Mutational analysis of a nanobody designed against an Azospirillum ACT domain-containing protein

Target sequence: MSTLLNTVSTAATPMSAPDARPTAPGRQVAFSLLADADPGTLPRILELVAKRGHVPLSLRSDCIGDSLAIEMKVGDLPQAETDHICRCLSQIPMVARVTVTDVTADSAALLAAAE

Starting nanobody sequence: EVQLVESGGGLVQPGGSLRLSCAASGRTISNFVLAWYRQAPGKGRELVAGILSPFLTAYADSVKGRFTISRDNAKNTLYLQMNSLRPEDTAVYYCAAYEPSTGERVGLGEEQLKYWGQGTLVTVSS

Modelled complex:
């Protein structure tokens, strides 16, 4: 990911610019993907999150015919970063659908929306 | 267009078991978000359980450990296995579903669920 966050610096802050992406300690997010069962699909997905500095807590895929069902959990992920990753994953040509679920522990699990 | 039809409700004694079925027609629901809701007499509808992805399910605290949601994609059918039933489980049980769009933050909120069945009555009474 070319540092769109890094290319927009606040020149008004003299000694330093904000340098770290915000975190959301404890917030776990599941990205659920439906994609083509192409050899390049999983590598592209993983490269995207690696470029943003994330290590998935878990990754699972099941191959069903010519399709992959993929779930990738990422921890400590704030909403803005979640939305950004979701948009980038949706742009991968082999990926047909990306949805997001907040699966923070307790999964309070009814996922009654924490709006 | 999707049609959902629940079945399997009835009268059962406390401690008993029932299995509810929700048959879907019109479209395959294998990629849908699926839920069971219930409405007790004089109360609003409340979430019981849901399937948000092939790898993720959720339950209301009041039913955890007693109820199990599942589906059979070959039969295009959603199930709710209810064990250790209590009088407070007495309600009309509804099956509900929607197909999420890409980019969507999925959930089991009543307003997100587009398709609803007609309900099946479960009465737990001594």

The site on the target, an ACT domain-containing protein from Azospirillum, comprised β-strands and the C-terminal segment. Binder CDR3 paired with the backbone of target Val98 and Val100, while CDR2 lay against target residues including Ala69, Glu71, Thr101 and Leu111. Numbering is sequential along each chain, not by an antibody scheme. All structures and effects were computed by prediction rather than measured.

Each variant was compared with the baseline, the best design up to that point, and its mutations were carried forward only where stated.

(1) The mutation p.Tyr59Val replaced a CDR2 tyrosine that grazed target Leu110. Its predicted effect was that binding became neither stronger nor weaker. Val59 grazed target Ala108 instead, and binder Ser53 gained a hydrogen bond to target Glu71. The aromatic ring apparently contributed little.

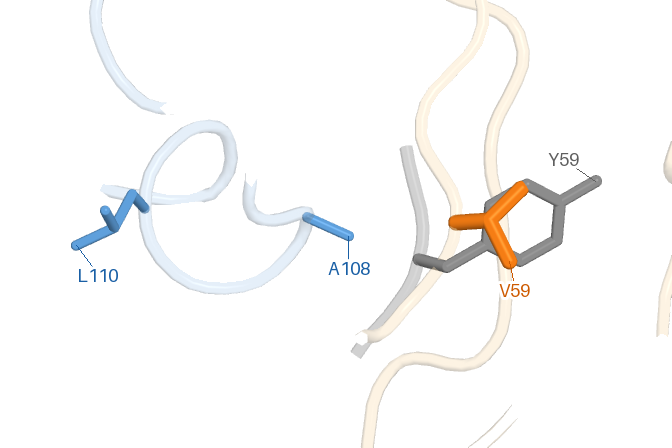
The p.Tyr59Val site, with the old side chain in gray, the new one in orange, and target Ala108 and Leu110 in blue. The close-ups each come from a single predicted structure, whose polar contacts are dashed; the text counts only contacts that most of the models share.

(2) In CDR3, p.Thr102Tyr replaced a threonine that rested against target Arg97 and hydrogen-bonded to target Ser90 and the Val98 backbone. It was a large predicted loss for binding. The variant could not be placed reliably on the target; tyrosine may have been unable to reproduce threonine's short-range hydrogen bonds.

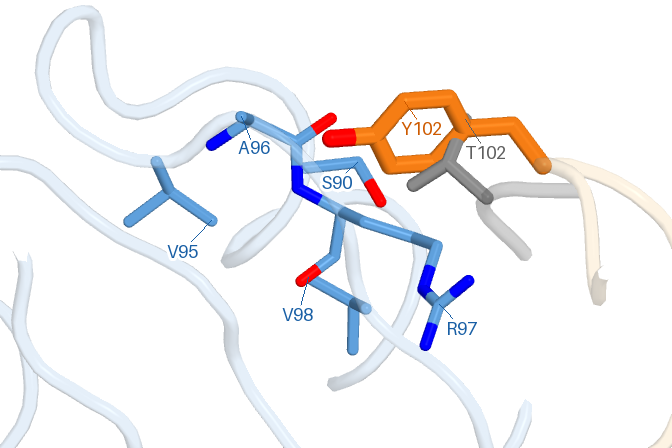
The p.Thr102Tyr variant overlaid on the baseline pose, with target Ser90, Arg97 and Val98.

(3) In CDR1, p.Asn31Gln lengthened a residue that touched target Leu34 and made a backbone hydrogen bond to target Arg97. Introduced into the binder, it left the predicted affinity conserved. Gln31 kept both contacts, as might be expected of a similar amide.

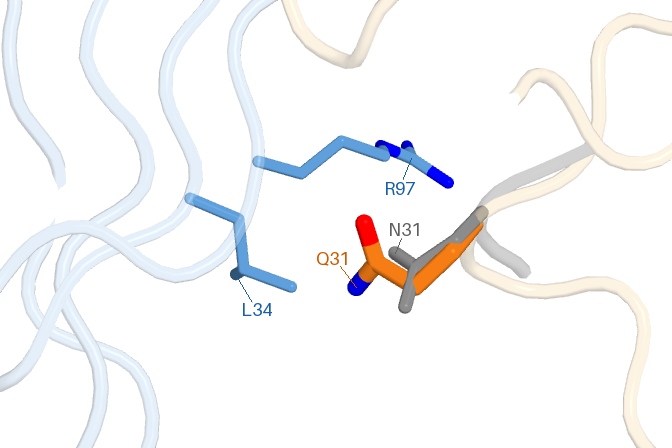
The p.Asn31Gln site with target Leu34 and Arg97.

(4) This variant combined p.Pro54Phe, at a CDR2 position without persistent target contact, and p.Thr102Asn, beside target Ser90, Arg97 and Val98. The predicted effect was stronger binding, and both mutations entered the baseline. Phe54 packed against target Ile64 and Ala69, while Asn102 kept the Arg97 and Val98 contacts but not the Ser90 bond. Binder Ser53 gained a hydrogen bond to target Glu71, and binder Arg105 lost both its salt bridge to target Asp83 and its proximity to the like-charged target Arg27. New hydrophobic packing was a plausible cause, although neither mutation was tested alone.

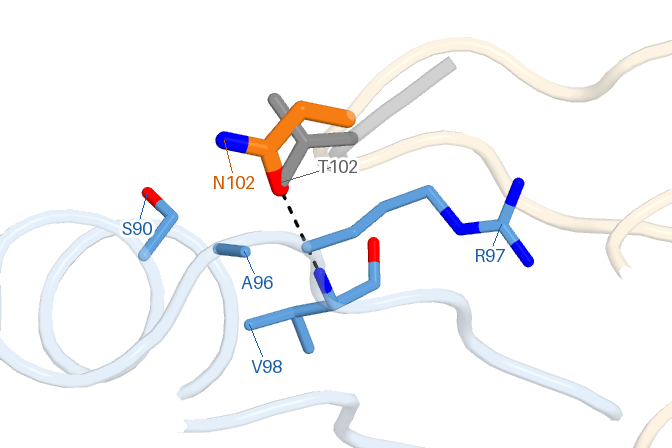
The p.Thr102Asn site with target Ser90, Ala96, Arg97 and Val98.

(5) Here p.Leu52Asn altered a CDR2 leucine that brushed target Thr101, and p.Glu104Tyr a CDR3 residue paired backbone to backbone with target Val100. Together they were a large predicted loss for binding. No dependable binding geometry emerged, and the two contributions could not be separated.

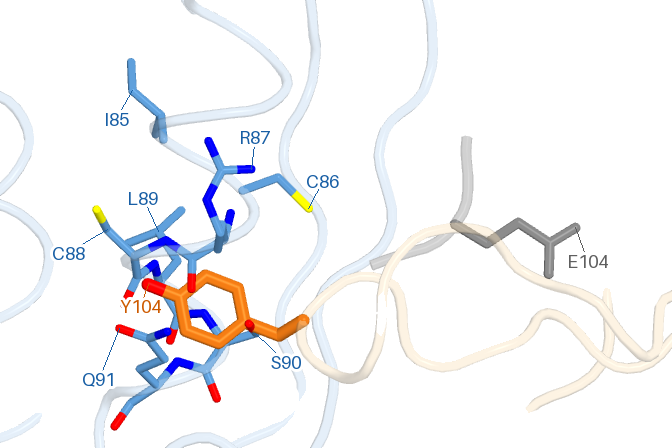
The p.Glu104Tyr site overlaid on the baseline pose, with target Ile85 through Gln91.

(6) The mutation p.Phe55Asn removed a CDR2 ring spanning target Arg60–Asp62 and Ala69–Glu71, while p.Asn102Glu replaced the amide contacting target Arg97 and Val98. In the binder, the pair gave a severely compromised predicted affinity. The complex could not be modelled with confidence. Loss of the ring's broad packing, the new charge, or both may have been responsible.

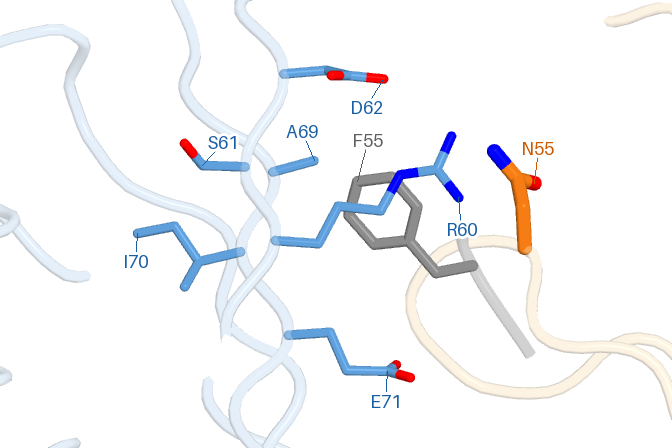
The p.Phe55Asn site overlaid on the baseline pose, with target Arg60–Asp62 and Ala69–Glu71.

(7) The single mutation p.Leu52Gln replaced the leucine lightly touching target Thr101. Its computed effect was much weaker binding. No reliable pose was obtained. So light a contact hardly explained the result, but a polar amide may have been costly to bury or may have disturbed CDR2.

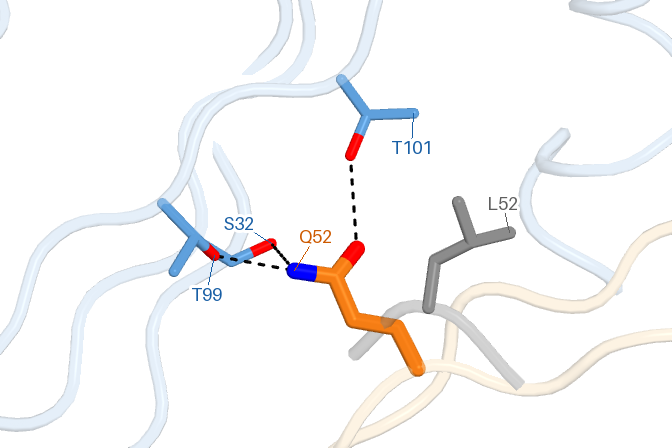
The p.Leu52Gln site with target Ser32, Thr99 and Thr101.

(8) In CDR2, p.Ser53Asp replaced a serine hydrogen-bonded to target Ser32 and Glu71. It was predicted to be binding-neutral. Asp53 kept the Ser32 bond and packed against that residue, but brought negative charge near Glu71. The added packing, and a new bond from binder Asn102 to target Ser90, may have offset the repulsion.

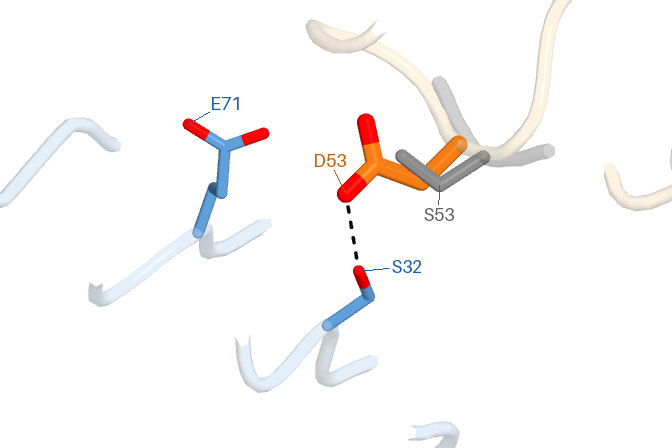
The p.Ser53Asp site with target Ser32 and Glu71.

(9) This variant joined p.Asn31Ser, at the backbone bond to target Arg97, with p.Leu56Phe, at a CDR2 leucine touching target Glu71, Thr101 and Val103. The modelled affinity was conserved. Ser31 kept the backbone bond, and Phe56 still covered Thr101 and Val103, though not Glu71, suggesting that either hydrophobic side chain suited this patch.

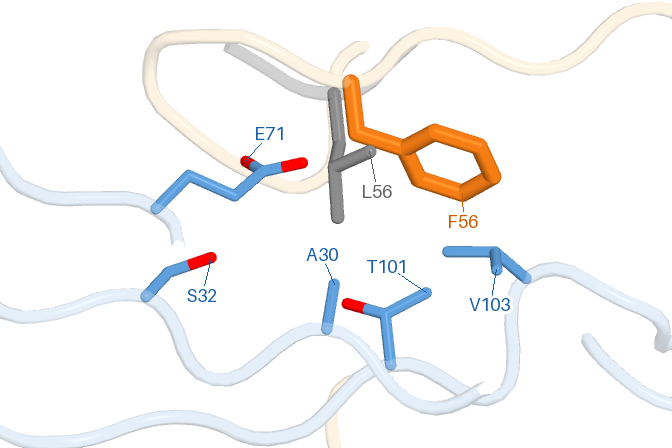
The p.Leu56Phe site with target Glu71, Thr101 and Val103.

(10) The mutation p.Phe55Ile replaced the ring across target Arg60–Asp62 and Ala69–Glu71, and p.Val106Ile enlarged a CDR3 valine that touched target Thr99 and paired with target Val100. The predicted effect was weaker binding. Ile106 kept the valine's contacts, whereas Ile55 no longer reached target Ser61 or Asp62, and binder Leu56 lost target Val103. This pointed to reduced CDR2 packing, without isolating the cause.

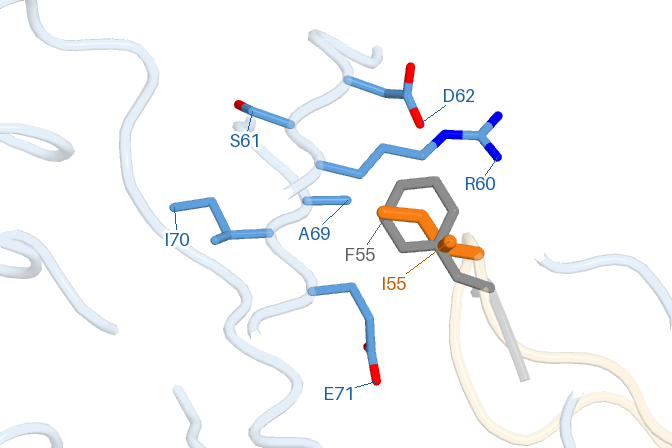
The p.Phe55Ile site with target Arg60–Asp62 and Ala69–Glu71.

(11) In CDR3, p.Glu111Leu replaced a glutamate with no lasting target contact. It was computed to be binding-neutral. The leucine made no lasting contact either, so the position probably lay outside the interface.

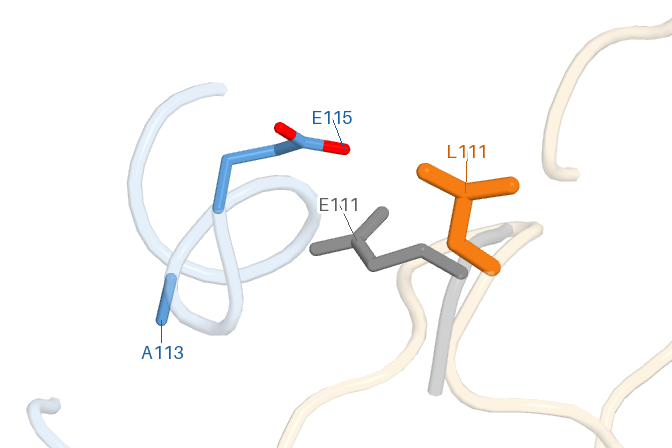
The p.Glu111Leu site with target Ala113 and Glu115.

(12) Here p.Thr57Leu changed a CDR2 residue grazing target Leu110, and p.Asn102Trp the amide contacting target Arg97 and Val98. Introduced together, they left the predicted affinity conserved. The pose shifted: Trp102 hydrogen-bonded to the target Cys86 backbone and lay against target Leu89, Ser90 and Val95–Val98, while Leu57 paired with the target Ala112 backbone and touched Ala114. Binder Pro100 lost its packing against target Arg97. A large aromatic could thus fit at position 102 in this setting, so size alone seemed not to explain the tyrosine result.

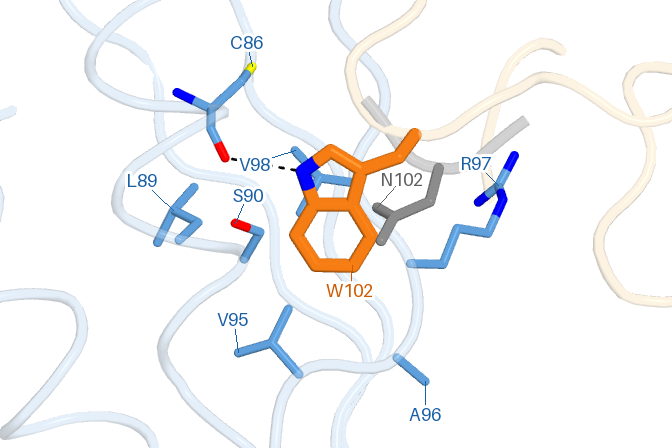
The p.Asn102Trp site with target Cys86, Leu89, Ser90 and Val95–Val98.

(13) In CDR3, p.Gln112Leu replaced a glutamine that skimmed target Ala113. Binding was predicted to be neither stronger nor weaker. The leucine only skimmed target Ala114, consistent with a peripheral position, and a new salt bridge between binder Glu99 and target Arg97 brought no evident net benefit.

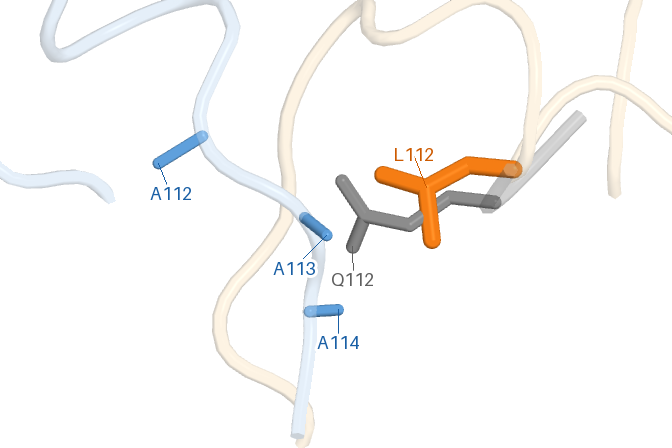
The p.Gln112Leu site with target Ala112, Ala113 and Ala114.

(14) This variant combined p.Asn31Met, at the backbone bond to target Arg97, with p.Pro100Gln, at a CDR3 proline resting on target Arg97 and Thr99. The pair was a large predicted loss for binding. Met31 touched target Leu34 but lost the Arg97 bond, while Gln100 kept the proline's packing and made its own backbone bond to Arg97. These contacts did not explain the loss; removing the proline may have loosened CDR3, but neither mutation was isolated.

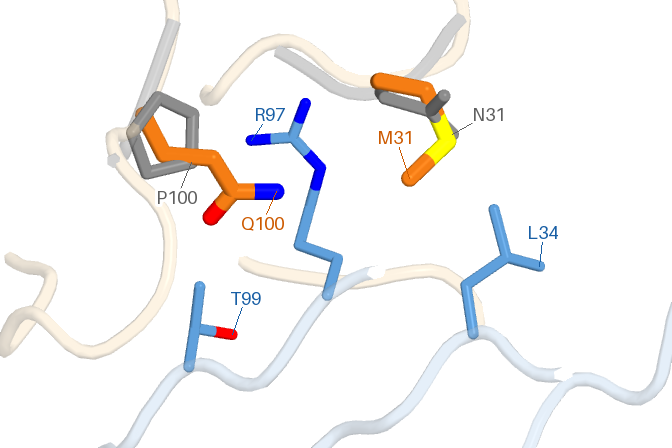
The p.Pro100Gln and p.Asn31Met sites with target Leu34, Arg97 and Thr99.

(15) In CDR3, p.Gly107Arg replaced a glycine in marginal contact with target Ala113. It gave an improved predicted affinity and joined the baseline. Arg107 packed against target Glu115 and formed a salt bridge with it, while binder Leu108 gained backbone pairing, and binder Leu52 packing, with target Leu111. The positive side chain probably helped secure the target's acidic C-terminus.

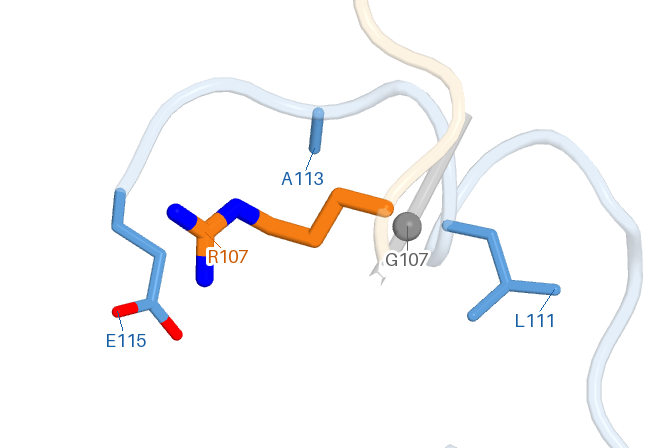
The p.Gly107Arg site with target Leu111, Ala113 and Glu115.

(16) The mutation p.Leu52Pro replaced the leucine now resting on target Leu111. Its predicted effect was stronger binding, and it was carried forward. Pro52 contacted both target Thr101 and Leu111, and binder Phe54 extended onto target Ser32 and Leu33, although binder Phe55 lost target Ser61 and Ile70. Unlike the amides tried here, proline kept the position nonpolar, and it may also have stiffened CDR2 in a suitable shape.

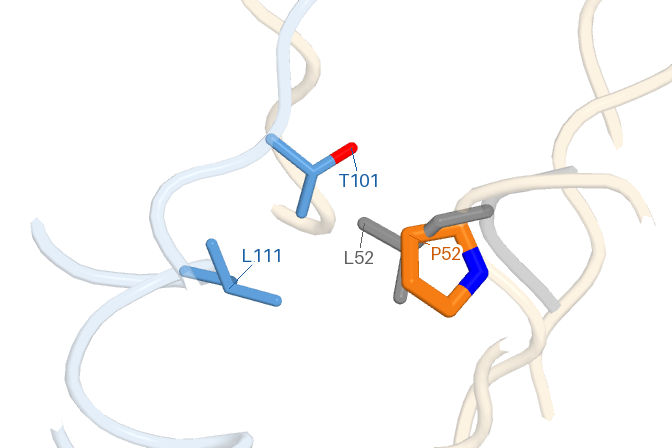
The p.Leu52Pro site with target Thr101 and Leu111.

(17) In CDR3, p.Val106Tyr replaced the valine touching target Thr99 and paired with target Val100. It was a large predicted loss for binding. Tyr106 kept the backbone pairing but lay against target Thr101 instead. Binder Asn31 lost target Leu34, Phe54 lost target Ile64, and Phe55 lost a backbone bond to target Glu71, suggesting that the bulky ring unsettled the other loops.

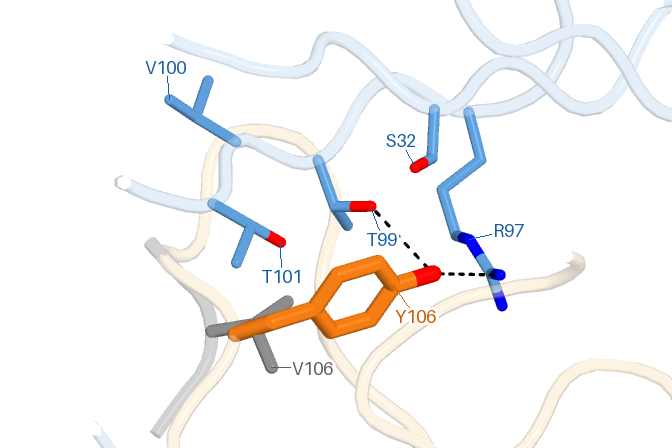
The p.Val106Tyr site with target Thr99, Val100 and Thr101.

(18) In CDR3, p.Leu108Thr changed a leucine that packed and paired with target Leu111, and p.Gly109Arg a glycine brushing target Leu111 and Ala112. Together they gave a compromised predicted affinity. Arg109 formed a salt bridge with target Glu115, but Thr108 traded its Leu111 interactions for contact with target Leu110, and binder Leu47 lost target Ala108 and Ala112. The salt bridge apparently did not make up for these losses, though neither mutation was tested alone.

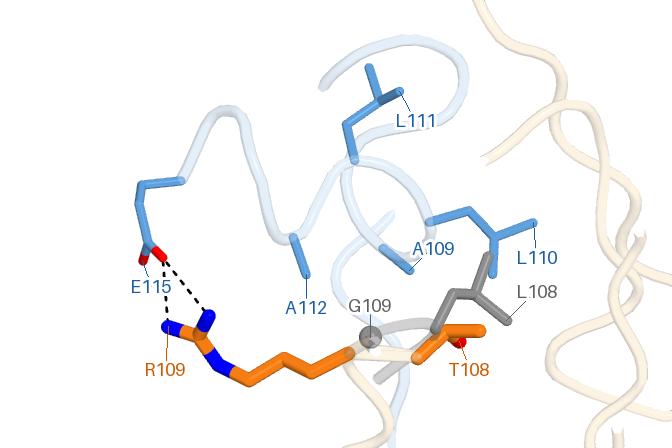
The p.Leu108Thr and p.Gly109Arg sites with target Leu110, Leu111, Ala112 and Glu115.

The best design carried p.Leu52Pro, p.Pro54Phe, p.Thr102Asn and p.Gly107Arg. Its interface was modelled with confidence, and its predicted binding was far better than that of the starting nanobody.

Final sequence: EVQLVESGGGLVQPGGSLRLSCAASGRTISNFVLAWYRQAPGKGRELVAGIPSFFLTAYADSVKGRFTISRDNAKNTLYLQMNSLRPEDTAVYYCAAYEPSNGERVRLGEEQLKYWGQGTLVTVSS

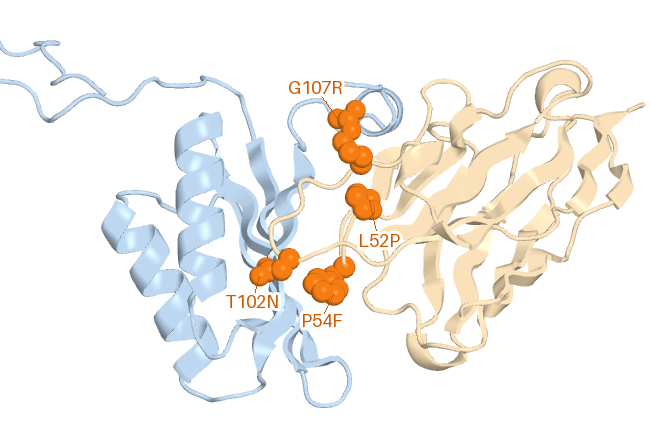
The final complex, with the target in pale blue, the binder in pale orange and the mutated side chains as orange spheres.

Overall, the predictions favored a largely nonpolar CDR2 over the target's strands: proline at 52, phenylalanine at 54 against target Leu34, Ile64 and Ala69, phenylalanine at 55 across target Arg60, Asp62 and Glu71, and leucine or phenylalanine at 56. Binder Ser53 supplied hydrogen bonds among them.

In CDR3, they favored backbone pairing of binder residues 103, 104 and 106 with target Val98 and Val100, supported by proline at 100, a small hydrogen-bonding residue at 102 and a compact aliphatic one at 106. Binder Leu47, Arg107 and Leu108 held the target's C-terminal segment, with the arginine bonding in the final model to the backbone of target Leu111 and Ala113 rather than to Glu115. The predictions disfavored a polar amide at 52 and tyrosine at 102 or 106 and, on the evidence of paired mutations only, replacement of binder Phe55, Pro100 or Leu108.